A phenylalanine on one of the target's helices stands out in this site, with a second one a turn away and several strands alongside. The target is a polymerase nucleotidyl transferase domain-containing protein from an unclassified Arcobacter, and the binder is a helical minibinder of 91 residues. All structures and outcomes here are computed, and none has been checked by experiment.

Target: MEKELLNKIKIEKQKLLEDGFKIIGVFGSYATNTQTKDSDIDLLYDIEPTFVKKYAGFEAFSRLSEIKESLQKSLNLKVDISTIDNNSTTFKKYALKDVVYV

Starting binder: HNYMSAKESMLKKIIERMLEGGKEKVIAHLIHILKLMEDEEAIEVLEELYNGGKKVIDEFFPESKRKKAKKLLKEVYEKGLDYILEMIANQ

Predicted complex (target, then binder):
Amino acid sequence: MEKELLNKIKIEKQKLLEDGFKIIGVFGSYATNTQTKDSDIDLLYDIEPTFVKKYAGFEAFSRLSEIKESLQKSLNLKVDISTIDNNSTTFKKYALKDVVYV
Amino acid sequence: HNYMSAKESMLKKIIERMLEGGKEKVIAHLIHILKLMEDEEAIEVLEELYNGGKKVIDEFFPESKRKKAKKLLKEVYEKGLDYILEMIANQ
Repeated sequence: MEKELLNKIKIEKQKLLEDGFKIIGVFGSYATNTQTKDSDIDLLYDIEPTFVKKYAGFEAFSRLSEIKESLQKSLNLKVDISTIDNNSTTFKKYALKDVVYV
Repeated sequence: HNYMSAKESMLKKIIERMLEGGKEKVIAHLIHILKLMEDEEAIEVLEELYNGGKKVIDEFFPESKRKKAKKLLKEVYEKGLDYILEMIANQ
């Protein structure tokens, strides 16, 4: 993965920690350098208990959507976010295999 | 004015994601958020998702998609509820 893009993601990670939203890494085509012009960048995330305290109740979902949109603007790429707290065997097997940790 | 509320807009996006084959991803996001809440708050949020989602489907989705959207929404609701009840029973 290109160093400039990785550095932009690290900057966004630091900004979002104030919300209790933590970018863990990149997975999918960008992590394996198989992305095309139309590929989404797949970001793996975790959230802290402070996230749901700051964005109470249903607002937590709205904030996730806002974060996705903000990341798309900052990175100038189509972004897809996925929680690390996912018990799907398919997700664990394919998404976490080649994670580029940030 | 005639703007969709922020809550309605978010619910519409969630439902669109489910219709596009993203039900399991929606469930994962939901469960992660629910596990960080107190049990009573988690139940309230889940009920709000379900009831608000049904209203959004009726108001903002074409007739041809409503039955499928409501089926998927119900499945997501049931998974969330199963999770909360299981957590209560185990802790």

Each round edits the working design, meaning the best one so far, and is compared with it.

Round 1 makes K13M, H32K and V45M. Beforehand, K13 pairs with target E69, H32 hydrogen-bonds to target D46 and T83, and V45 lies against target G57 and F61. The variant is predicted to bind worse. K32 forms salt bridges with target D46 and D85, but these may not repay the lost hydrogen bonds and E69 pairing.

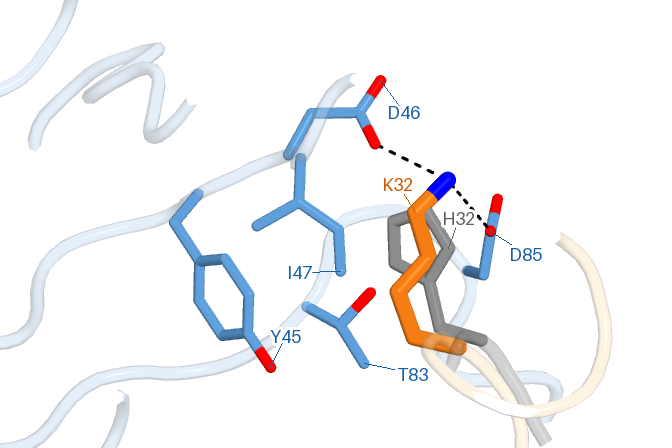
H32K near target D46, T83 and D85, with the old side chain gray, the new one orange and target residues blue. Here and below, any dashes link polar atoms that lie close in one sampled model; the description keeps to bonds found in a majority of the models.

Round 2 tries E24D, L30Q and V45T. E24 has no steady contact, L30 touches target F61, and V45 touches target G57 and F61. Together the edits make a better predicted binder, and all are carried forward. Their own partners stay the same, while binder L34 now reaches target F61 and binder H29 reaches target L64. The helices may settle more snugly, though no single edit can be credited.

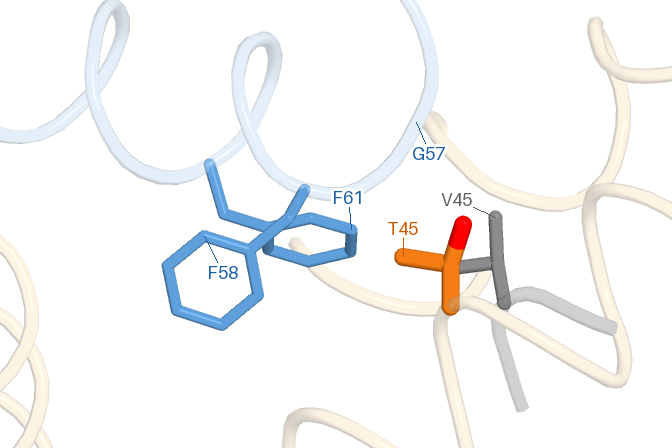
V45T beside target G57, F58 and F61.

Round 3 is M10W, replacing a helix 1 methionine that spans target F58, F61, S62 and S65. Predicted affinity drops sharply. W10 hydrogen-bonds to the backbone of target F61 but loses S65, and helix 3 gives up contacts with target G57 and F58. The rigid indole probably fits poorly where a flexible chain could adapt.

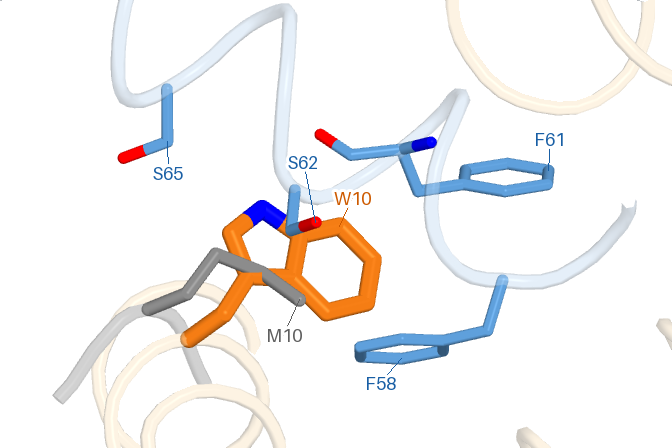
M10W among target F58, F61, S62 and S65.

Round 4 combines I33E, L36I and E41Q. I33 sits against target I47, A60 and F61, L36 against target I47, P49 and V52, and E41 bonds to the backbone of target G57. Modelled binding worsens greatly, and the binder can no longer be placed reliably. A carboxylate in a nonpolar patch is a likely cause, but it is not tested alone.

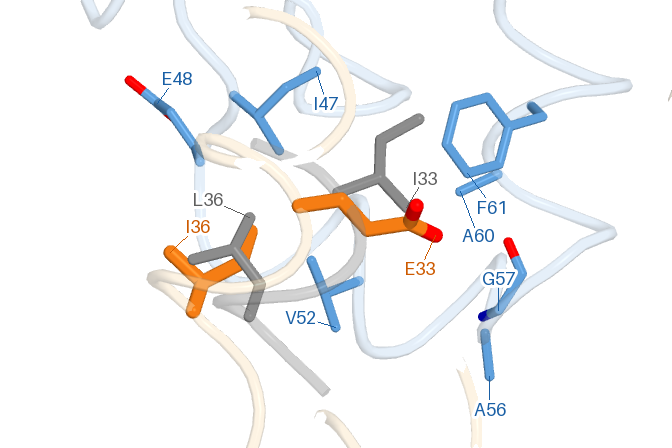
I33E and L36I near target I47, V52, A60 and F61.

Round 5 brings K7E, L34Y and M37K, whose original residues touch target F58, F61 and G57, respectively. Per the model, recognition is probably badly impaired. No dependable arrangement of the complex emerges, so there are no new contacts to explain why.

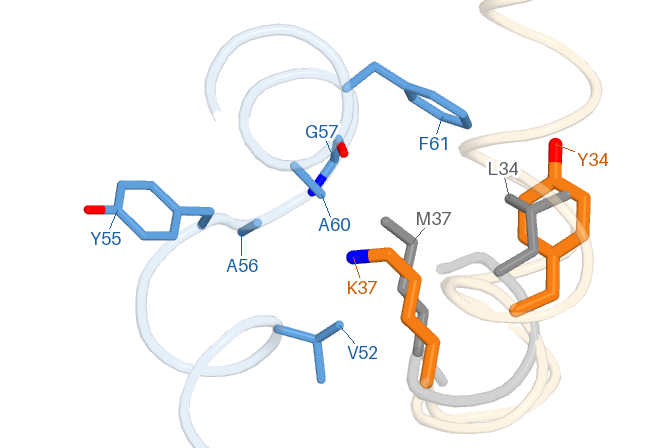
M37K and L34Y near target V52, G57 and F61.

Round 6 changes helix 2 with H29L, I33K and L34I. H29 hydrogen-bonds to target Y45 and the I81 backbone, while I33 and L34 both touch target F61. This sequence is expected to bind far more loosely, and its position on the target is uncertain. Leucine cannot make those hydrogen bonds, and lysine brings charge to a nonpolar spot. Either could contribute.

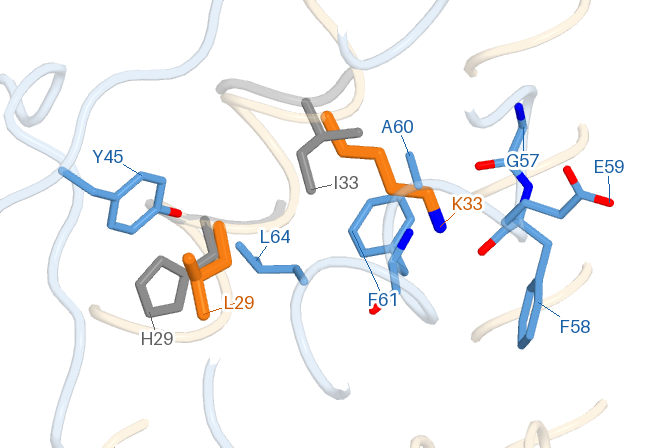
H29L and I33K, with the variant laid onto the earlier design's pose, near target Y45, A60, F61 and L64.

Round 7 is H29D alone. Besides its hydrogen bonds, the histidine rests against target Y45, L64, I81 and S82. The variant is predicted to bind better and becomes the working design. D29 keeps the bond to target Y45 and switches to the backbone of T83, while binder R17 takes up the backbone of target I81. A short, strong hydrogen-bond acceptor seems to suit this strand.

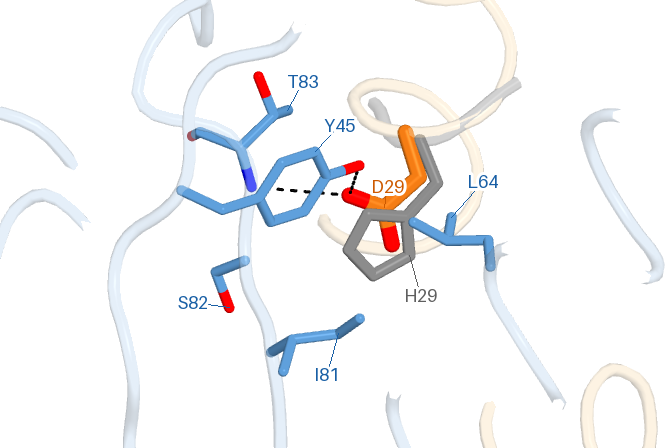
H29D beside target Y45, I81 and T83.

Round 8 tests M10Q, R17T and L49K. M10 and L49 both touch target F58 and F61, and R17 engages target D80 and the I81 backbone. The edits make a poorer predicted binder. T17 has no steady partner, and Q10 hydrogen-bonds to target S65 but leaves F61, while K49 still meets both rings. Lost reach at 17 and added polarity near the rings are both plausible costs.

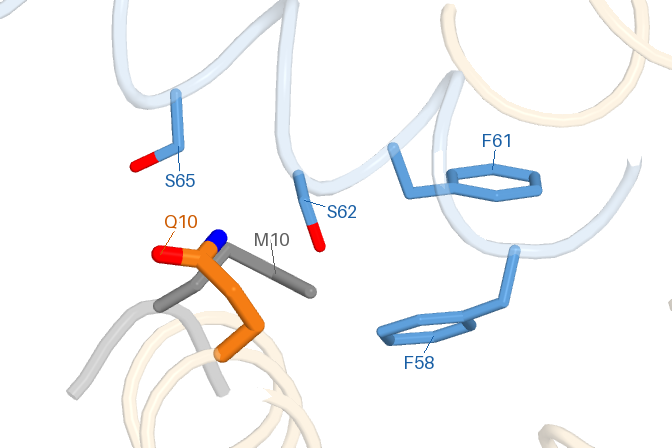
M10Q among target F58, F61, S62 and S65.

Round 9 edits helix 3 with E41R, E48Q and L49G. E41 bonds to the backbone of target G57, E48 leans on target F58, and L49 covers target F58 and F61. Computed affinity falls steeply. Q48 keeps its contact, but R41 only grazes target G57 and G49 hardly reaches F58. The lost bond and lost cover probably matter, and glycine may also loosen the helix.

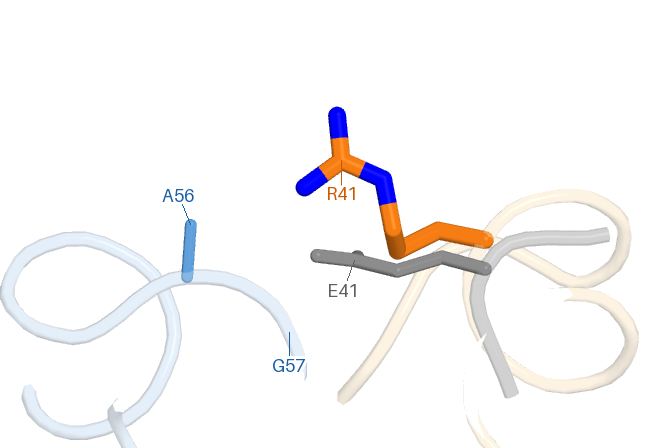
E41R next to target A56 and G57.

Round 10 is D29N. The aspartate bonds to target Y45 and the T83 backbone and touches L64. Predicted binding worsens. N29 keeps those bonds and adds one to the backbone of target I81, but leaves L64, and binder M10 and K13 lose contacts too. The neutral amide may be a weaker acceptor than the carboxylate, which would also fit aspartate's advantage over histidine.

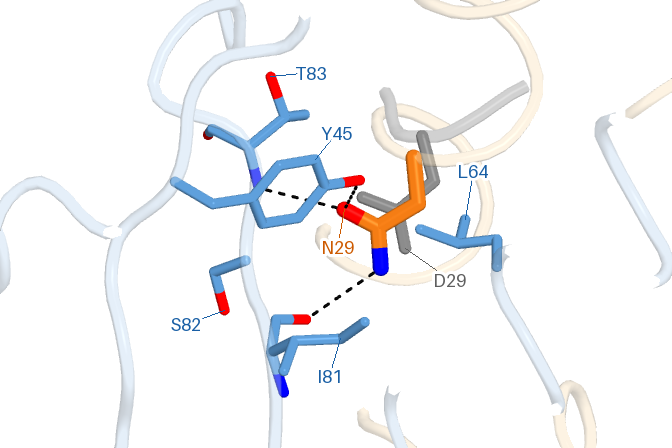
D29N beside target Y45, L64, I81 and T83.

Round 11 joins M10W with G22K and K25F. M10 lies along the target helix from F58 to S65, G22 has no steady contact, and K25 pairs with target D80. Per the model, recognition probably suffers heavily. K22 takes over target D80 and F25 meets target S82 and F91, but binder R17 ends up near the like charge of target K68. Given round 3, tryptophan is the leading suspect.

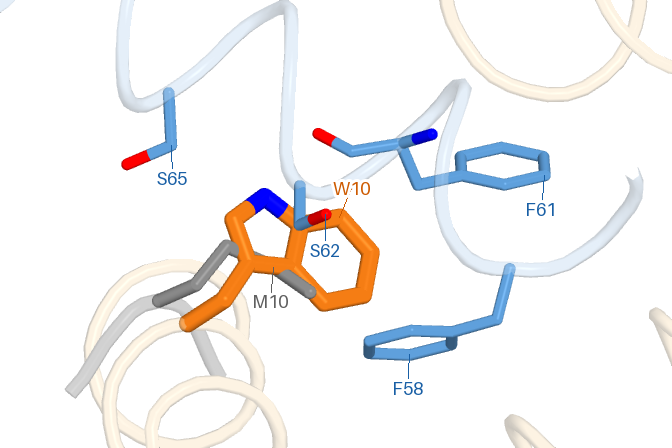
M10W against target F58, F61, S62 and S65.

Round 12 makes K7R on helix 1, where the lysine lies against target F58. The sequence is predicted to bind about as tightly, so the working design stays. Arginine touches the same ring, suggesting that either long side chain will serve.

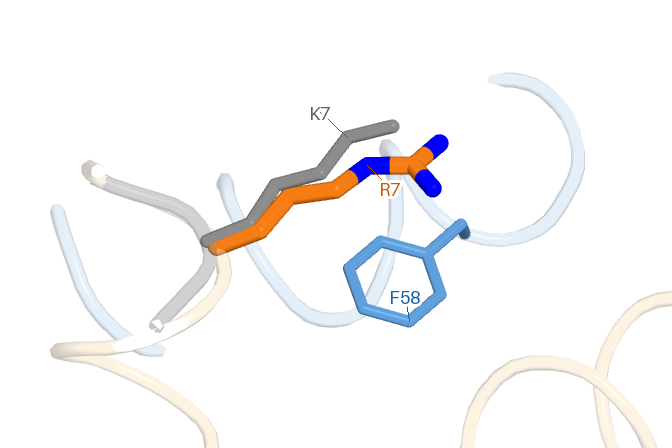
K7R beside target F58.

Round 13 tries Y3F, Q30I and L34F. Y3 has no steady contact, Q30 touches target F61, and L34 at this stage only brushes it. The variant is predicted to bind worse. I30 and F34 both sit against target F61 and nothing is lost elsewhere, so the contacts do not explain the result.

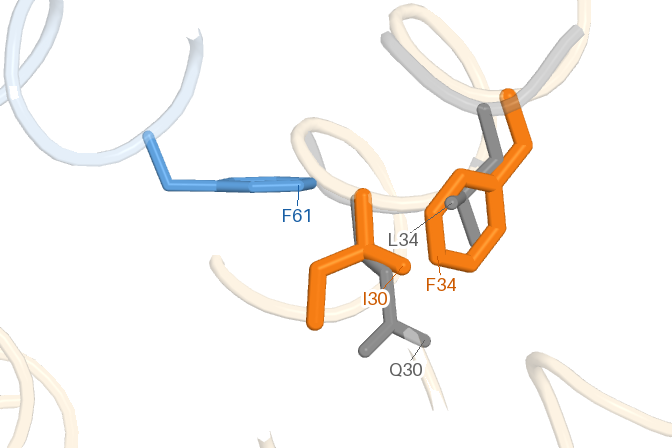
Q30I and L34F around target F61.

Round 14 applies M10W alone, now with D29 present. The methionine still touches target F58, F61, S62 and S65. The edit makes a far poorer predicted binder. As in round 3, W10 bonds to the backbone of target F61 and loses S65, and helix 3 sheds contacts. That strengthens the inference that the indole is too bulky here.

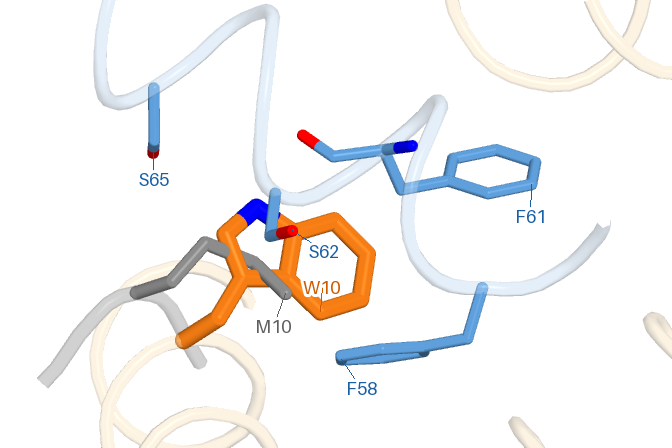
M10W with target F58, F61, S62 and S65.

Round 15 introduces L36F, M37I and E41D. L36 nestles against target I47, P49 and V52, while M37, in the loop after helix 2, and E41 both meet target G57. Predicted affinity decreases greatly. F36 keeps its partners, but I37 shifts to target V52 and D41 loses steady contact. The shorter side chains probably leave target G57 poorly held, though the larger ring at 36 may also cost something.

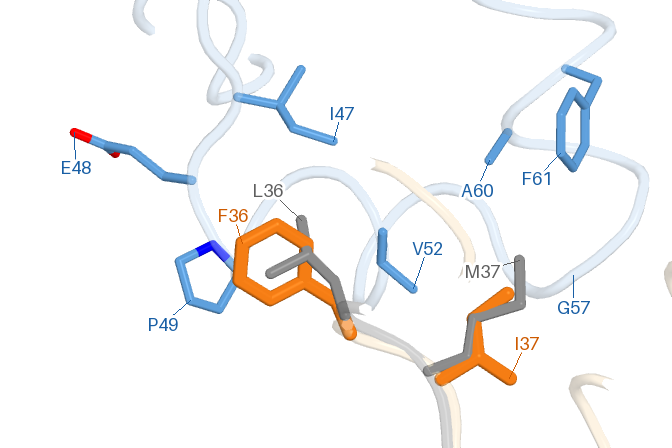
L36F and M37I near target I47, P49, V52 and G57.

Round 16 makes L11Y, K13Y and G22K. L11 touches target F58, K13 pairs with target E69, and G22 has no steady partner. Modelled binding improves, and all three enter the working design. Y11 stays on target F58, Y13 lies along target K68 and hydrogen-bonds to D80 and the I81 backbone, and K22 forms salt bridges with target D40 and D80. Binder K25 moves from target D80 to F27 and F91. Fuller use of this acidic patch may explain the gain, which belongs to the edits as a group.

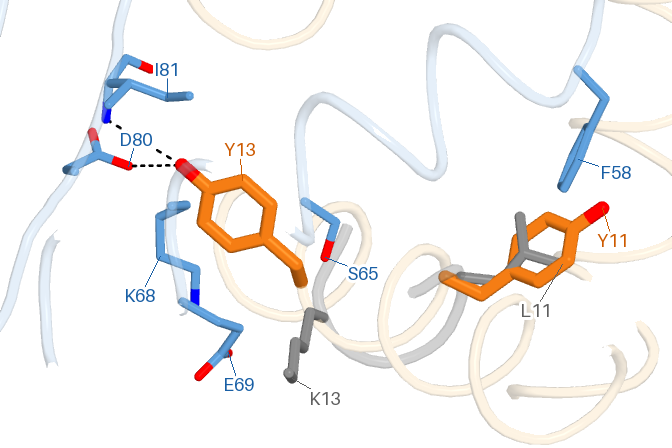
K13Y and L11Y near target F58, K68, D80 and I81.

Round 17 is S9K, at a helix 1 serine that only skims target S65. Per the model, recognition is probably unchanged, and the edit is not kept. Lysine is just as marginal a contact, so this position seems to lie at the rim.

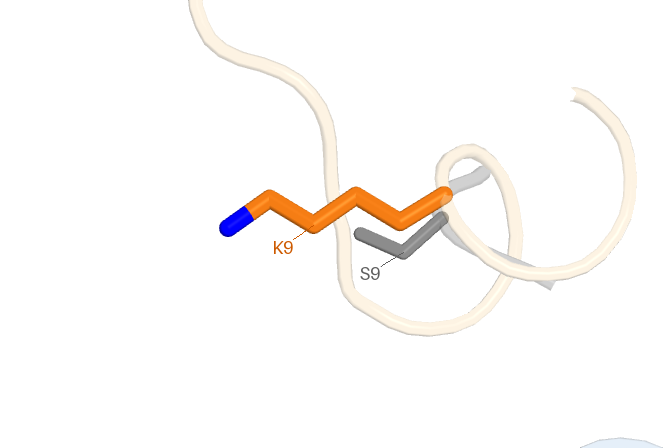
S9K, with no target residue close enough to be drawn.

Round 18 tries K7R in the updated working design, where K7 still rests on target F58. The sequence is expected to bind with much the same tightness, and lysine stays. R7 keeps the ring contact, presumably doing the same job.

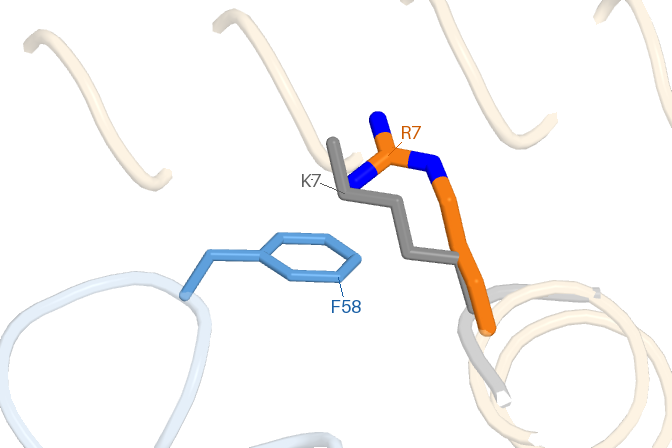
K7R next to target F58.

Round 19 combines K7R, M37S and E48R. Binder K7 and E48 touch target F58, and M37 touches target G57. The variant is predicted to bind far worse, with no trustworthy placement from which to read contacts. Since K7R alone changes little, suspicion falls on the small serine at 37, the charge reversal at 48, or the combination.

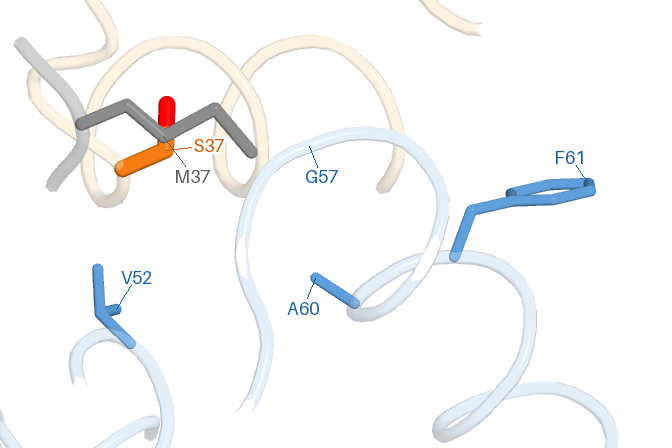
M37S near target V52, G57, A60 and F61.

The best design overall is the one from round 16, carrying L11Y, K13Y, G22K, E24D, H29D, L30Q and V45T. It is predicted to bind far better than the start, and its interface is modelled with confidence.

Final binder: HNYMSAKESMYKYIIERMLEGKKDKVIADQIHILKLMEDEEAIETLEELYNGGKKVIDEFFPESKRKKAKKLLKEVYEKGLDYILEMIANQ

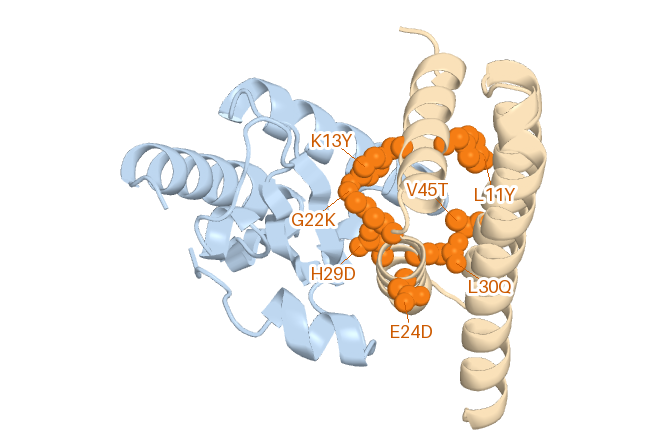
The whole final complex, with the target pale blue, the binder pale orange and side chains that differ from the start as orange spheres.

The predictions favor a binder that covers target F58 and F61 and the nonpolar patch around I47 and V52 with mostly aliphatic side chains: M10, I33, L34, L36 and L49. Binder Y11, Q30 and T45 also fit around the rings, while the long M37 and E41 reach target G57. Along the target's strands they favor polar partners: aspartate at 29 for target Y45 and the T83 backbone, histidine at 32 for target T83, and Y13, R17 and K22 around target D80. Lysine and arginine serve about equally at 7, as do serine and lysine at 9.

The clearest things to avoid are tryptophan at 10 and trading the aspartate at 29 for asparagine or histidine, since single edits support those conclusions. From grouped edits, and so less certainly, the predictions also disfavor charge at 33, glycine or lysine at 49, aromatic rings at 34, a short side chain at 17, and the replacements tried for M37 and E41.